The target is a regulator protein from Alphaproteobacteria.

Target sequence: MNAARKSTIAVVDDDVRVLESIEDLLESAGHSVRLFSSPQSLLERDVLRKIDCLIADIGMPVVDGFELRRRARNVRPDLPVIFITARHEAADQRRAAAESHHGFFRKPFDASALLAAVALAVLASSRGE

Starting minibinder sequence: NLPGSFASPEERADPLFQRVMRALEAYLEAERRGSLVSPAETERLRRELVRLYREFEARRAAQ

Computed backbone of the complex, before any changes:
């Protein structure tokens, strides 16, 4: 086993095709992935304590990605969050920039750019570097 | 390249940001090659990446 830790990335999006696409991408880069089609599953139990980064769809019904981030960070204040969205909306872009330094991506997203954002987010938040 | 909310067009042209991205690419390549690269070299690349990224983050926070 090499010295690199295997990071666990949670992905929340109500579109299963998006979930599967991101899973394939992240696993190809060596990450462990947990997929969630709703925020409620992510926010329960000890899931939040076992992940290193959260990728959250902004446009989810009932609990949008911004609210999800807020609730997740109540449990894990240091949890990096990357936002994704299907729409190019200026208000969402401004809010995403204000709430996260780890990135904001429109769907369909650039695979290399998403991988870079994830790698940097995990490294920036790592306690065992 | 990364989306606008991660790094502005000005930041993406920034030599420090470009160094971060090159260091990231080098580190990820070493990870992908696995046993073809010594653990010490992979760790050196990781440390350089972290150093550069912290410098970039510090500069962005000062804006």
């Amino acid at each position: 086993m090499n010295a690199a830790r295997k990071s666990t990335i949670a992905v929340v999006d109500d579109d299963v095709r998006v979930l599967e696409s991101i899973e394939d991408l992240l696993e190809s880069a060596g990450h462990s992935v947990r997929l969630f089609s709703s925020p409620q599953s992510l926010l329960e139990r000890d899931v939040l304590r076992k992940i290193d980064c959260l990728i959250a769809d902004i446009g989810m019904p009932v609990v949008d990605g911004f609210e999800l981030r807020r609730r997740a960070r109540n449990v894990r204040p240091d949890l990096p969050v990357i936002f994704i969205t299907a729409r190019h909306e200026a208000a969402d872009q401004r809010r995403a920039a204000a709430e996260s330094h780890h990135g904001f991506f429109r769907k369909p997203f650039d695979a290399s750019a998403l991988l870079a954002a994830v790698a940097l987010a995990v490294l920036a938040s790592s306690r065992g570097e | 390249n990364l989306p606008g909310s991660f790094a502005s067009p000005e930041e993406r042209a920034d030599p420090l940001f470009q160094r971060v991205m090159r260091a990231l690419e080098a580190y990820l390549e070493a990870e992908r090659r696995g046993s073809l690269v010594s653990p010490a070299e992979t760790e050196r690349l990781r440390r350089e990446l972290v150093r550069l990224y912290r410098e970039f983050e510090a500069r962005r926070a000062a804006q």

Every structure and binding outcome described here is a computational prediction rather than a measurement.

We begin with Y27L and R46L, which put leucines into the binder's second and third helices. The parent, meaning the best design so far, is for now the starting sequence, and it has no reliable placement on the target from which to read contacts. Against it, this variant is predicted to be worse. Its placement is also uncertain, so the structure offers no explanation.

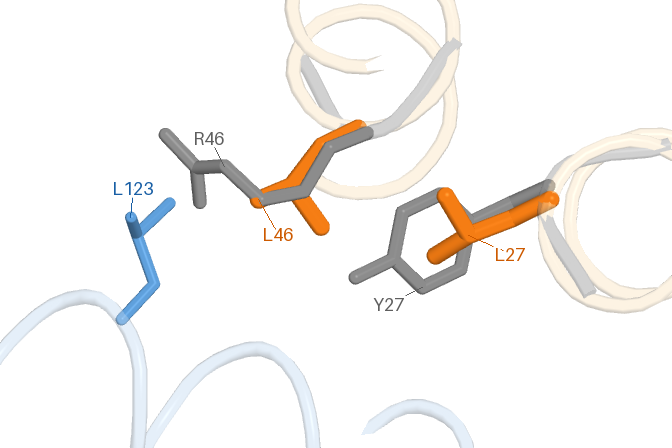
Y27L and R46L near target Leu123, with the parent overlaid on the variant's pose, old side chains in gray, new ones in orange and target residues in blue. Each close-up shows one of several predicted models, with close polar atoms joined by dashes; only those that persist from model to model count as bonds in the text.

Next, V50L and Y53F enlarge a valine and remove a tyrosine's hydroxyl in the third helix, where the old contacts are likewise unknown. When the pair is modeled, the complex is destabilized. Again there is no dependable interface to inspect.

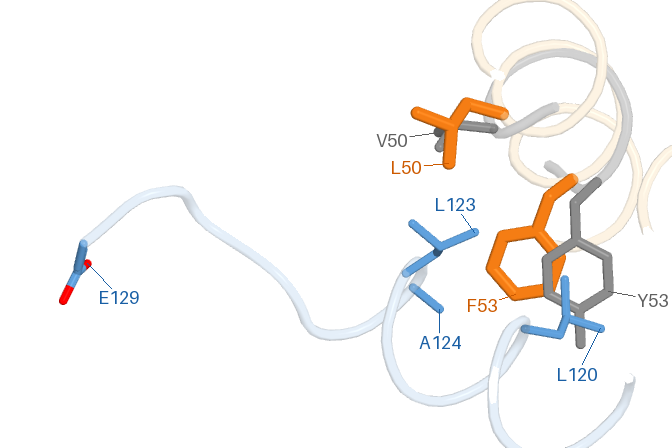
V50L and Y53F beside target Leu120, Leu123, Ala124 and Glu129.

Now take F6Q, which makes an aromatic loop residue polar, together with R54K in the third helix. Neither old residue has contacts we can trust. What this variant does to predicted binding is reduce it, and with its position unresolved we cannot say why.

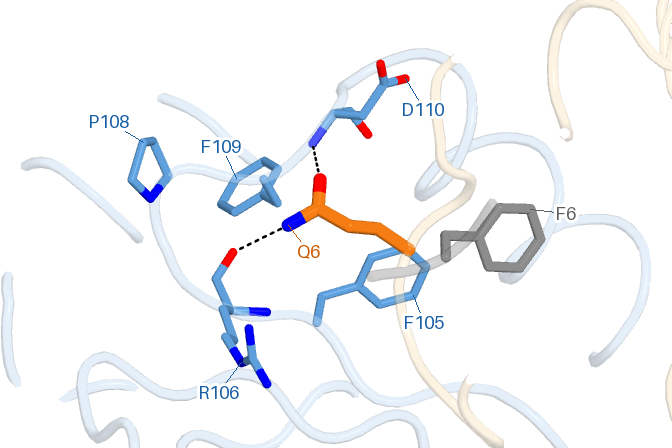
F6Q near target Phe105, Arg106 and Phe109, with the parent overlaid on the variant's pose.

R54K returns with R60G, near the end of the same helix, on the same unplaced parent. The prediction comes out worse, still without a settled pose. Glycine tends to loosen helices, but we cannot separate its effect from the lysine's.

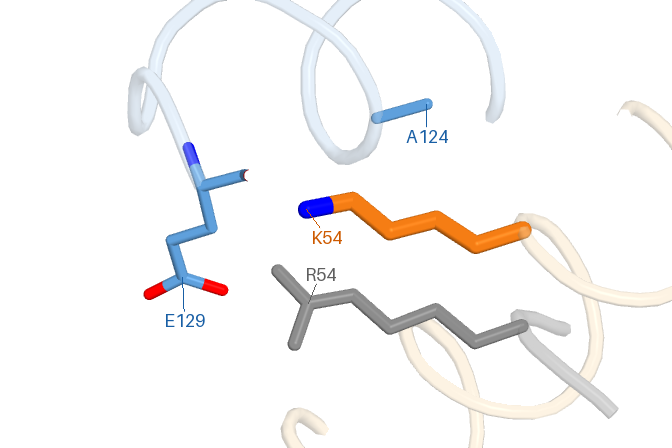
R54K beside target Ala124 and Glu129.

S5E replaces a serine in the binder's N-terminal loop, its partners unknown, with a longer, negatively charged side chain. When it is modeled, the complex is greatly stabilized, and this variant becomes the parent. The binder now takes a definite position, with its Glu5 lying against target Phe104 and forming a salt bridge to target Arg106. Glutamate probably suits this strand because its carbon stem can cover the aromatic ring while its tip reaches the positive charge.

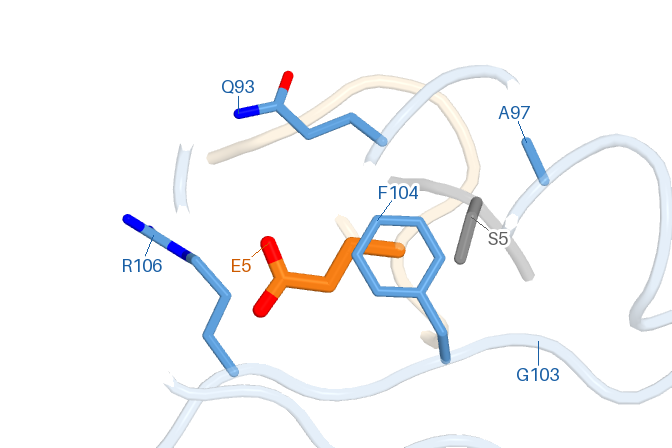
S5E with target Phe104, Arg106 and their neighbors.

E5V exchanges that glutamate for valine, while E57Q neutralizes a third-helix residue that only grazes target His101 and His102. The effect is to reduce predicted binding. Binder Gln57 still grazes the histidines, but Val5 has no salt bridge and only brushes target Phe104 and Phe105. Nearby, binder Leu2 leaves target Phe104, and binder Phe6 loses its backbone hydrogen bond to that residue and its contact with target Ala113. The loosened loop is the likelier cause.

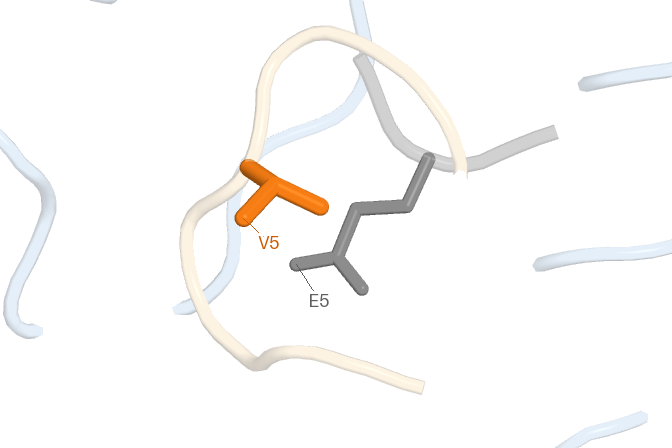
E5V, with the parent overlaid on the variant's pose and no target residue close enough to draw.

In the second helix, L24K changes a leucine that rests on target Ala116 and Leu120. Relative to the parent, it is predicted to be far worse, and the binder can no longer be placed reliably. Those nonpolar target side chains presumably offer nothing to repay the cost of burying a charge.

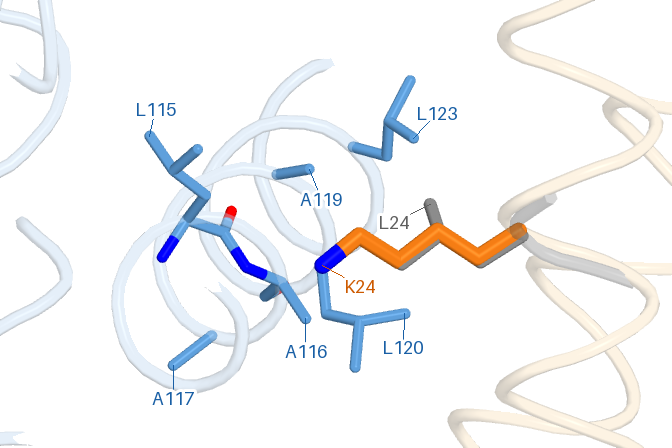
L24K overlaid on the parent's pose, facing target Ala116, Ala119 and Leu120.

Back in the loop, G4E adds a side chain where glycine lightly touches target Ala97, Gly103 and Phe104. The modeled complex is strongly destabilized and loses its defined arrangement. There may be no room for glutamate so near the target strand, or the loop may need a backbone shape that glycine adopts more easily.

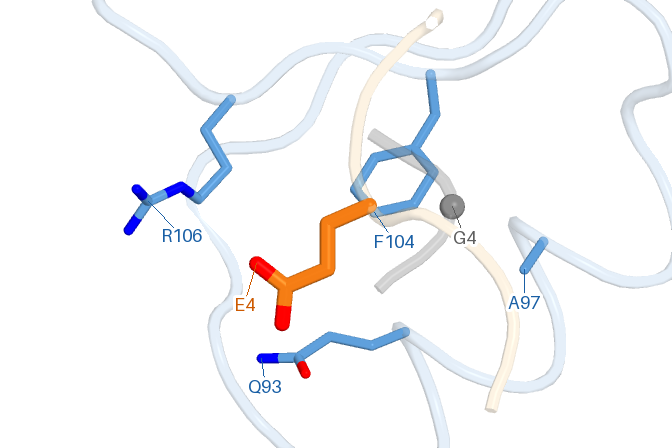
G4E overlaid on the parent's pose, near target Gln93, Ala97, Phe104 and Arg106.

Consider A7M with L49T. Binder Ala7, in the loop, has no consistent partner, while Leu49, in the third helix, contacts target Leu120. What the pair does to predicted binding is improve it, so both substitutions are carried forward. Binder Met7 reaches target Ala113, Thr49 meets target Leu123, and Leu24 gains target Ala119. The long methionine may extend the nonpolar interface, and the smaller threonine may let the helices settle differently, but neither is tested alone.

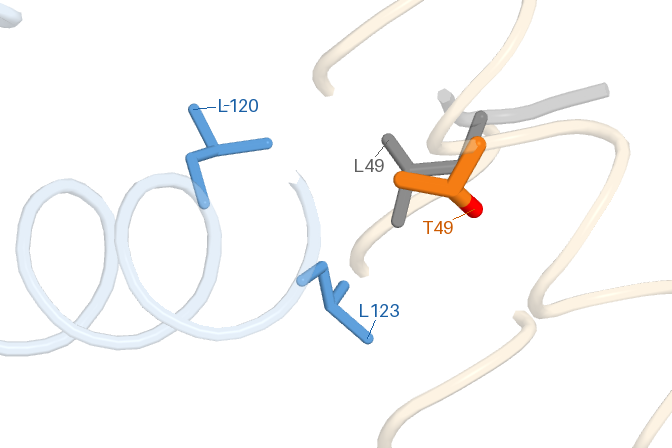
L49T beside target Leu120 and Leu123.

F6V shortens the loop residue that hydrogen-bonds to the backbone of target Phe104 and nestles among target Phe105, Ala113, Ala116, Ala117 and Leu120. Against the new parent, the prediction is far worse. The binder shifts, leaving its Val6 against target Phe104. Binder Gly4 loses its backbone hydrogen bond to that residue, and Leu2 comes away from target Gln93 and Phe104. Valine is hydrophobic too, but seems too short to fill the space between the target's strand and helix.

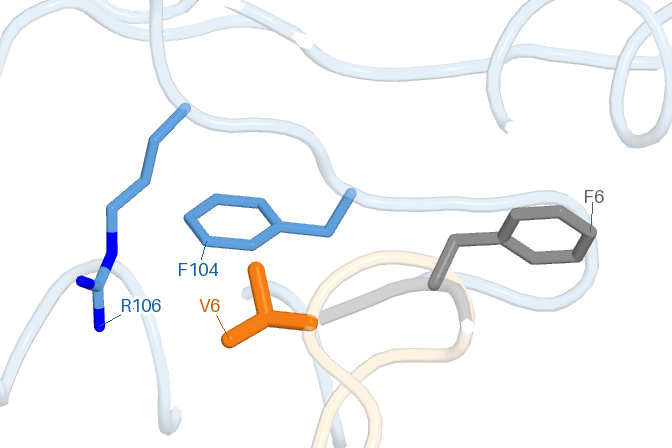
F6V near target Phe104 and Arg106, with the parent overlaid on the variant's pose.

T42Q and Y53F both lie in the third helix. Binder Thr42 makes no lasting contact, whereas Tyr53 hydrogen-bonds to target His102 and lies against it, Leu120 and Ala124. When these are modeled, the complex is destabilized. Binder Gln42 stays clear of the target, and Phe53 keeps the ring contacts without the hydrogen bond. That points to the missing hydroxyl, although T42Q could contribute.

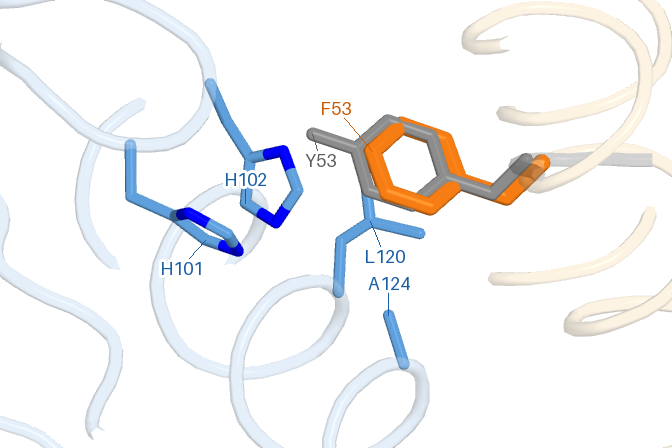
Y53F among target His101, His102, Leu120 and Ala124.

F6M and Y53V replace both of the rings we have just met, one beside target Phe105 and the other beside target His102. What they do to predicted binding is reduce it severely, leaving no trustworthy pose. Flexible methionine and small valine probably cannot stand in for those broad, flat surfaces, but we cannot divide the loss between them.

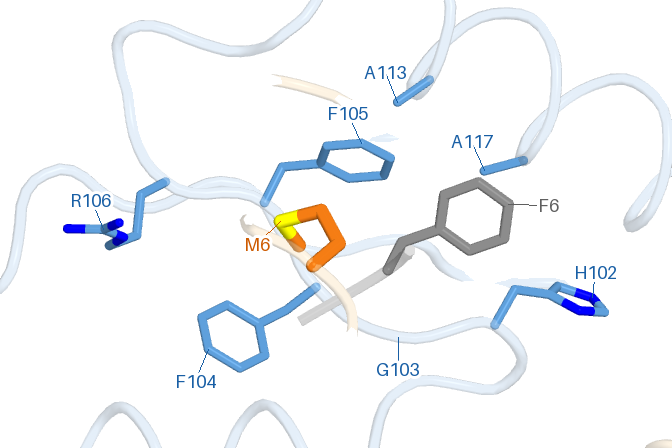
F6M overlaid on the parent's pose, near target Phe104, Phe105, Ala113 and Ala117.

L24M revisits the leucine that now covers target Ala116, Ala119 and Leu120, and V37T changes a loop residue with no regular target contact. This variant is predicted to be far worse than the parent. Binder Met24 keeps target Ala116 and Leu120 but loses Ala119, and the binder's Thr37 remains unengaged. Leucine's branched shape may fit better, though so small a change in contacts hardly explains so large a drop, and V37T may share in it.

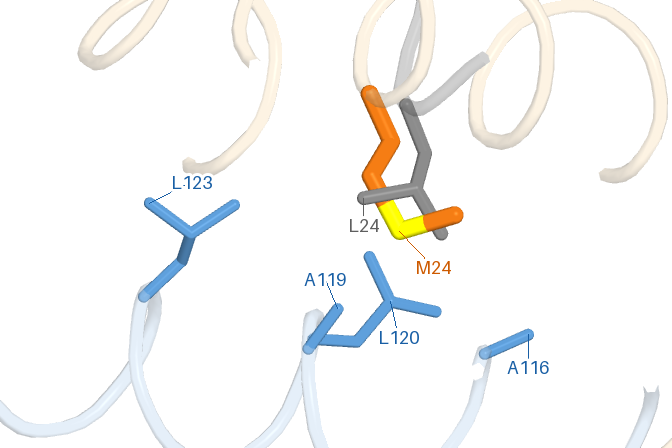
L24M facing target Ala116, Ala119, Leu120 and Leu123.

G34N alters the loop between the second and third helices, where glycine has no steady partner. When it is modeled, the complex is essentially unaffected, and the parent stays. Binder Asn34 merely skims target Asn2. The position seems peripheral, and asparagine often tolerates the turn shapes that glycine adopts.

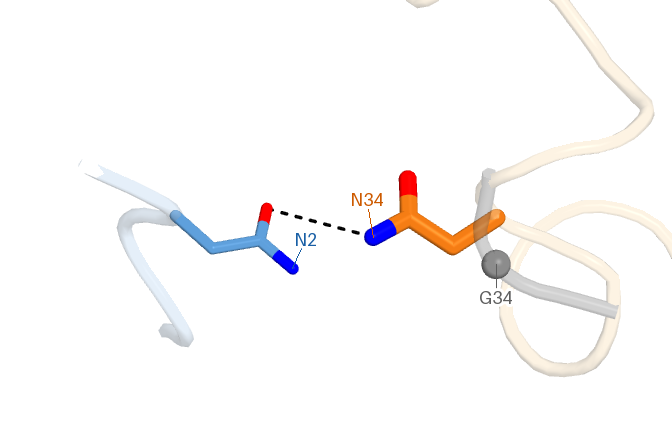
G34N near target Asn2.

E5F and V20F introduce two phenylalanines. Binder Glu5 engages target Phe104 and Arg106, and Val20, in the second helix, leans on target Leu120. The pair sharply reduces predicted binding, and the binder's position becomes uncertain. Losing the negative charge, crowding the helix interface, or both could be responsible.

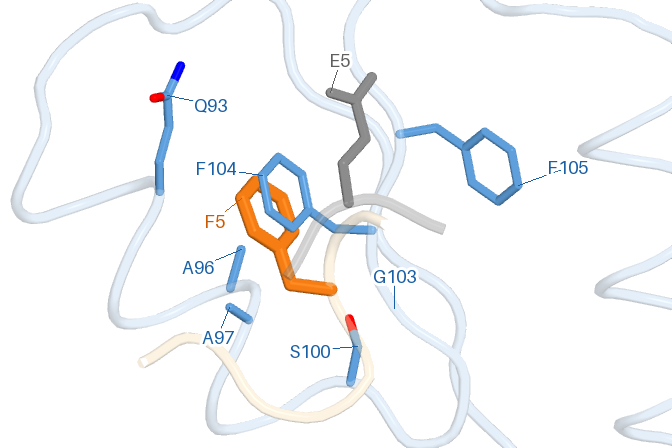
E5F overlaid on the parent's pose, near target Gln93, Ala97, Phe104 and Phe105.

L24Q puts a neutral polar group where leucine meets target Ala116, Ala119 and Leu120, while R54T shortens an arginine that hydrogen-bonds to the backbone of target Ala124. The prediction is far worse, with no clear binding arrangement. As with lysine, a polar side chain at binder position 24 probably suits that oily patch poorly, and threonine may also fall short of the arginine's partner.

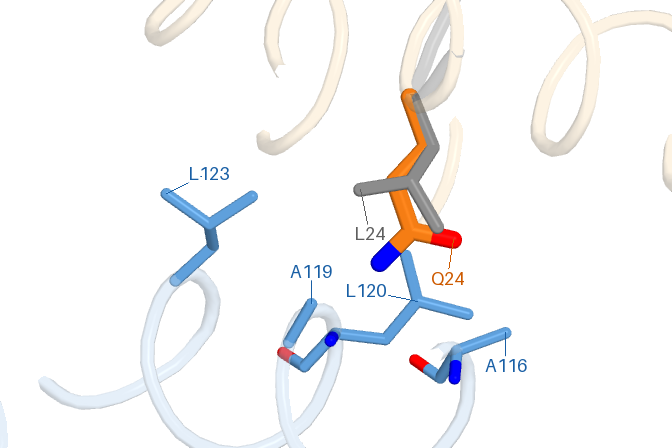
L24Q overlaid on the parent's pose, facing target Ala116, Ala119, Leu120 and Leu123.

L2K and E57L act at opposite ends of the binder's chain. Its Leu2 lies against target Gln93, Phe104 and Arg106, and its Glu57 scarcely reaches target His101 and His102. When the pair is modeled, the complex is stabilized, and we have a new parent. Binder Leu57 settles on target His101, while Lys2 lies along target Arg106, bringing two positive charges close. Since that should be unfavorable, leucine covering the histidine ring is the more plausible source of the gain, though no variant isolates it.

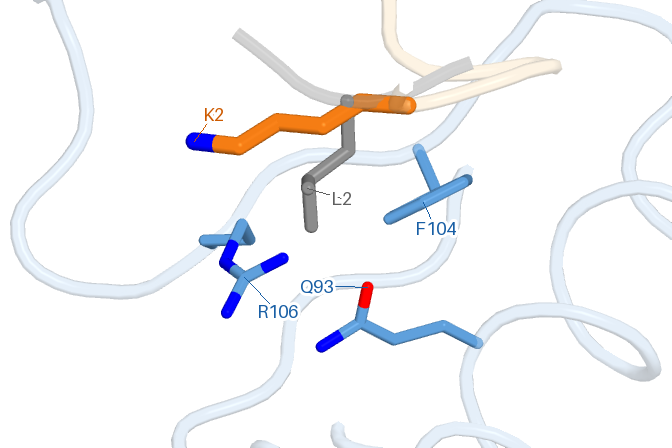
L2K beside target Gln93, Phe104 and Arg106.

In the third helix, P39M changes a proline with no persistent target contact, and V50W enlarges a valine that sits on target Leu123. What this variant does to predicted binding is greatly reduce it. Binder Met39 finds no partner, Trp50 meets target Ala124, and the whole binder shifts. Its Lys2 leaves target Arg106, and its Gly4 loses the backbone hydrogen bond to target Phe104. The bulky tryptophan may lever the binder out of place, although losing the proline could also reshape it.

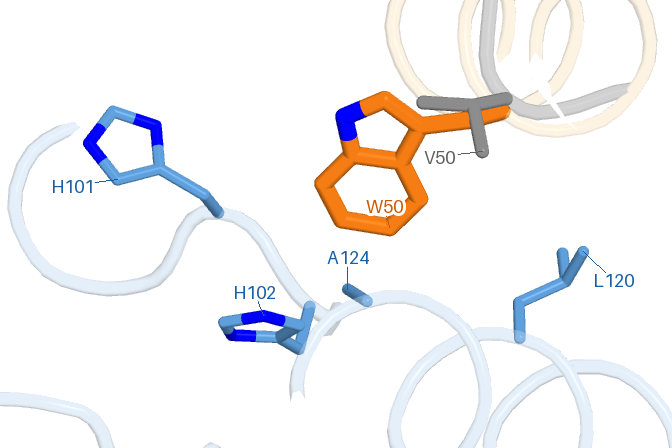
V50W near target His101, His102, Leu120 and Ala124, with the parent overlaid on the variant's pose.

V50Y places a different ring at that valine beside target Leu123, and Y53F again removes the hydroxyl that bonds to target His102. Against the parent, the prediction is far worse, and no dependable pose emerges. The drop exceeds that of Y53F with T42Q, which suggests an added cost for bulk at binder position 50, though the two variants have different parents.

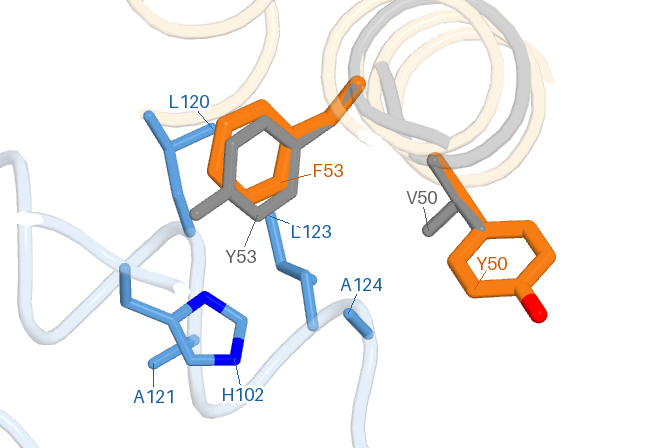
V50Y and Y53F overlaid on the parent's pose, near target His102, Leu120, Leu123 and Ala124.

The best design overall therefore carries L2K, S5E, A7M, L49T and E57L. It is predicted to bind far better than the starting sequence, through a well-defined interface.

Final minibinder sequence: NKPGEFMSPEERADPLFQRVMRALEAYLEAERRGSLVSPAETERLRRETVRLYREFLARRAAQ

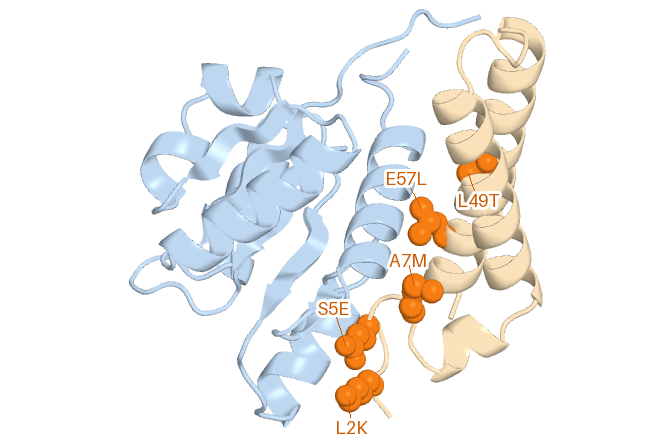
The whole final complex, with the target in pale blue, the binder in pale orange and the side chains that differ from the start as orange spheres.

So what does this target want from a binder? The predictions favor, first, a loop that pairs with the target's strand, with binder Gly4 and Phe6 making backbone hydrogen bonds to target Phe104. They favor glycine at position 4 and a large aromatic ring at 6, reaching between target Phe105 and the neighboring helix. Glutamate at 5 gives the one large gain, although in the final model it keeps its contact with target Phe104 without the earlier salt bridge. Binder Met7 adds a nonpolar contact with target Ala113.

Second, they favor close-fitting nonpolar cover for the target helix from Ala116 to Ala124. Binder Val20, Met21, Leu24 and Val50 provide it, helped by Tyr27 and Arg46 against target Leu123. At the edge, binder Tyr53 offers both a ring and a hydroxyl to target His102, and Leu57 covers target His101, while binder Arg54 and Arg60 hydrogen-bond to the backbone of target Ala124 and His101, respectively.

The predictions most directly disfavor glutamate at binder position 4, a small side chain like valine at 6 and a positive charge at 24. Less certainly, because the substitutions come in pairs, they disfavor hydrophobic replacements at 5, even methionine or glutamine at 24, extra bulk at 20 or 50, and loss of the hydroxyl at 53. On this largely nonpolar surface, size and shape appear to matter as much as hydrophobicity.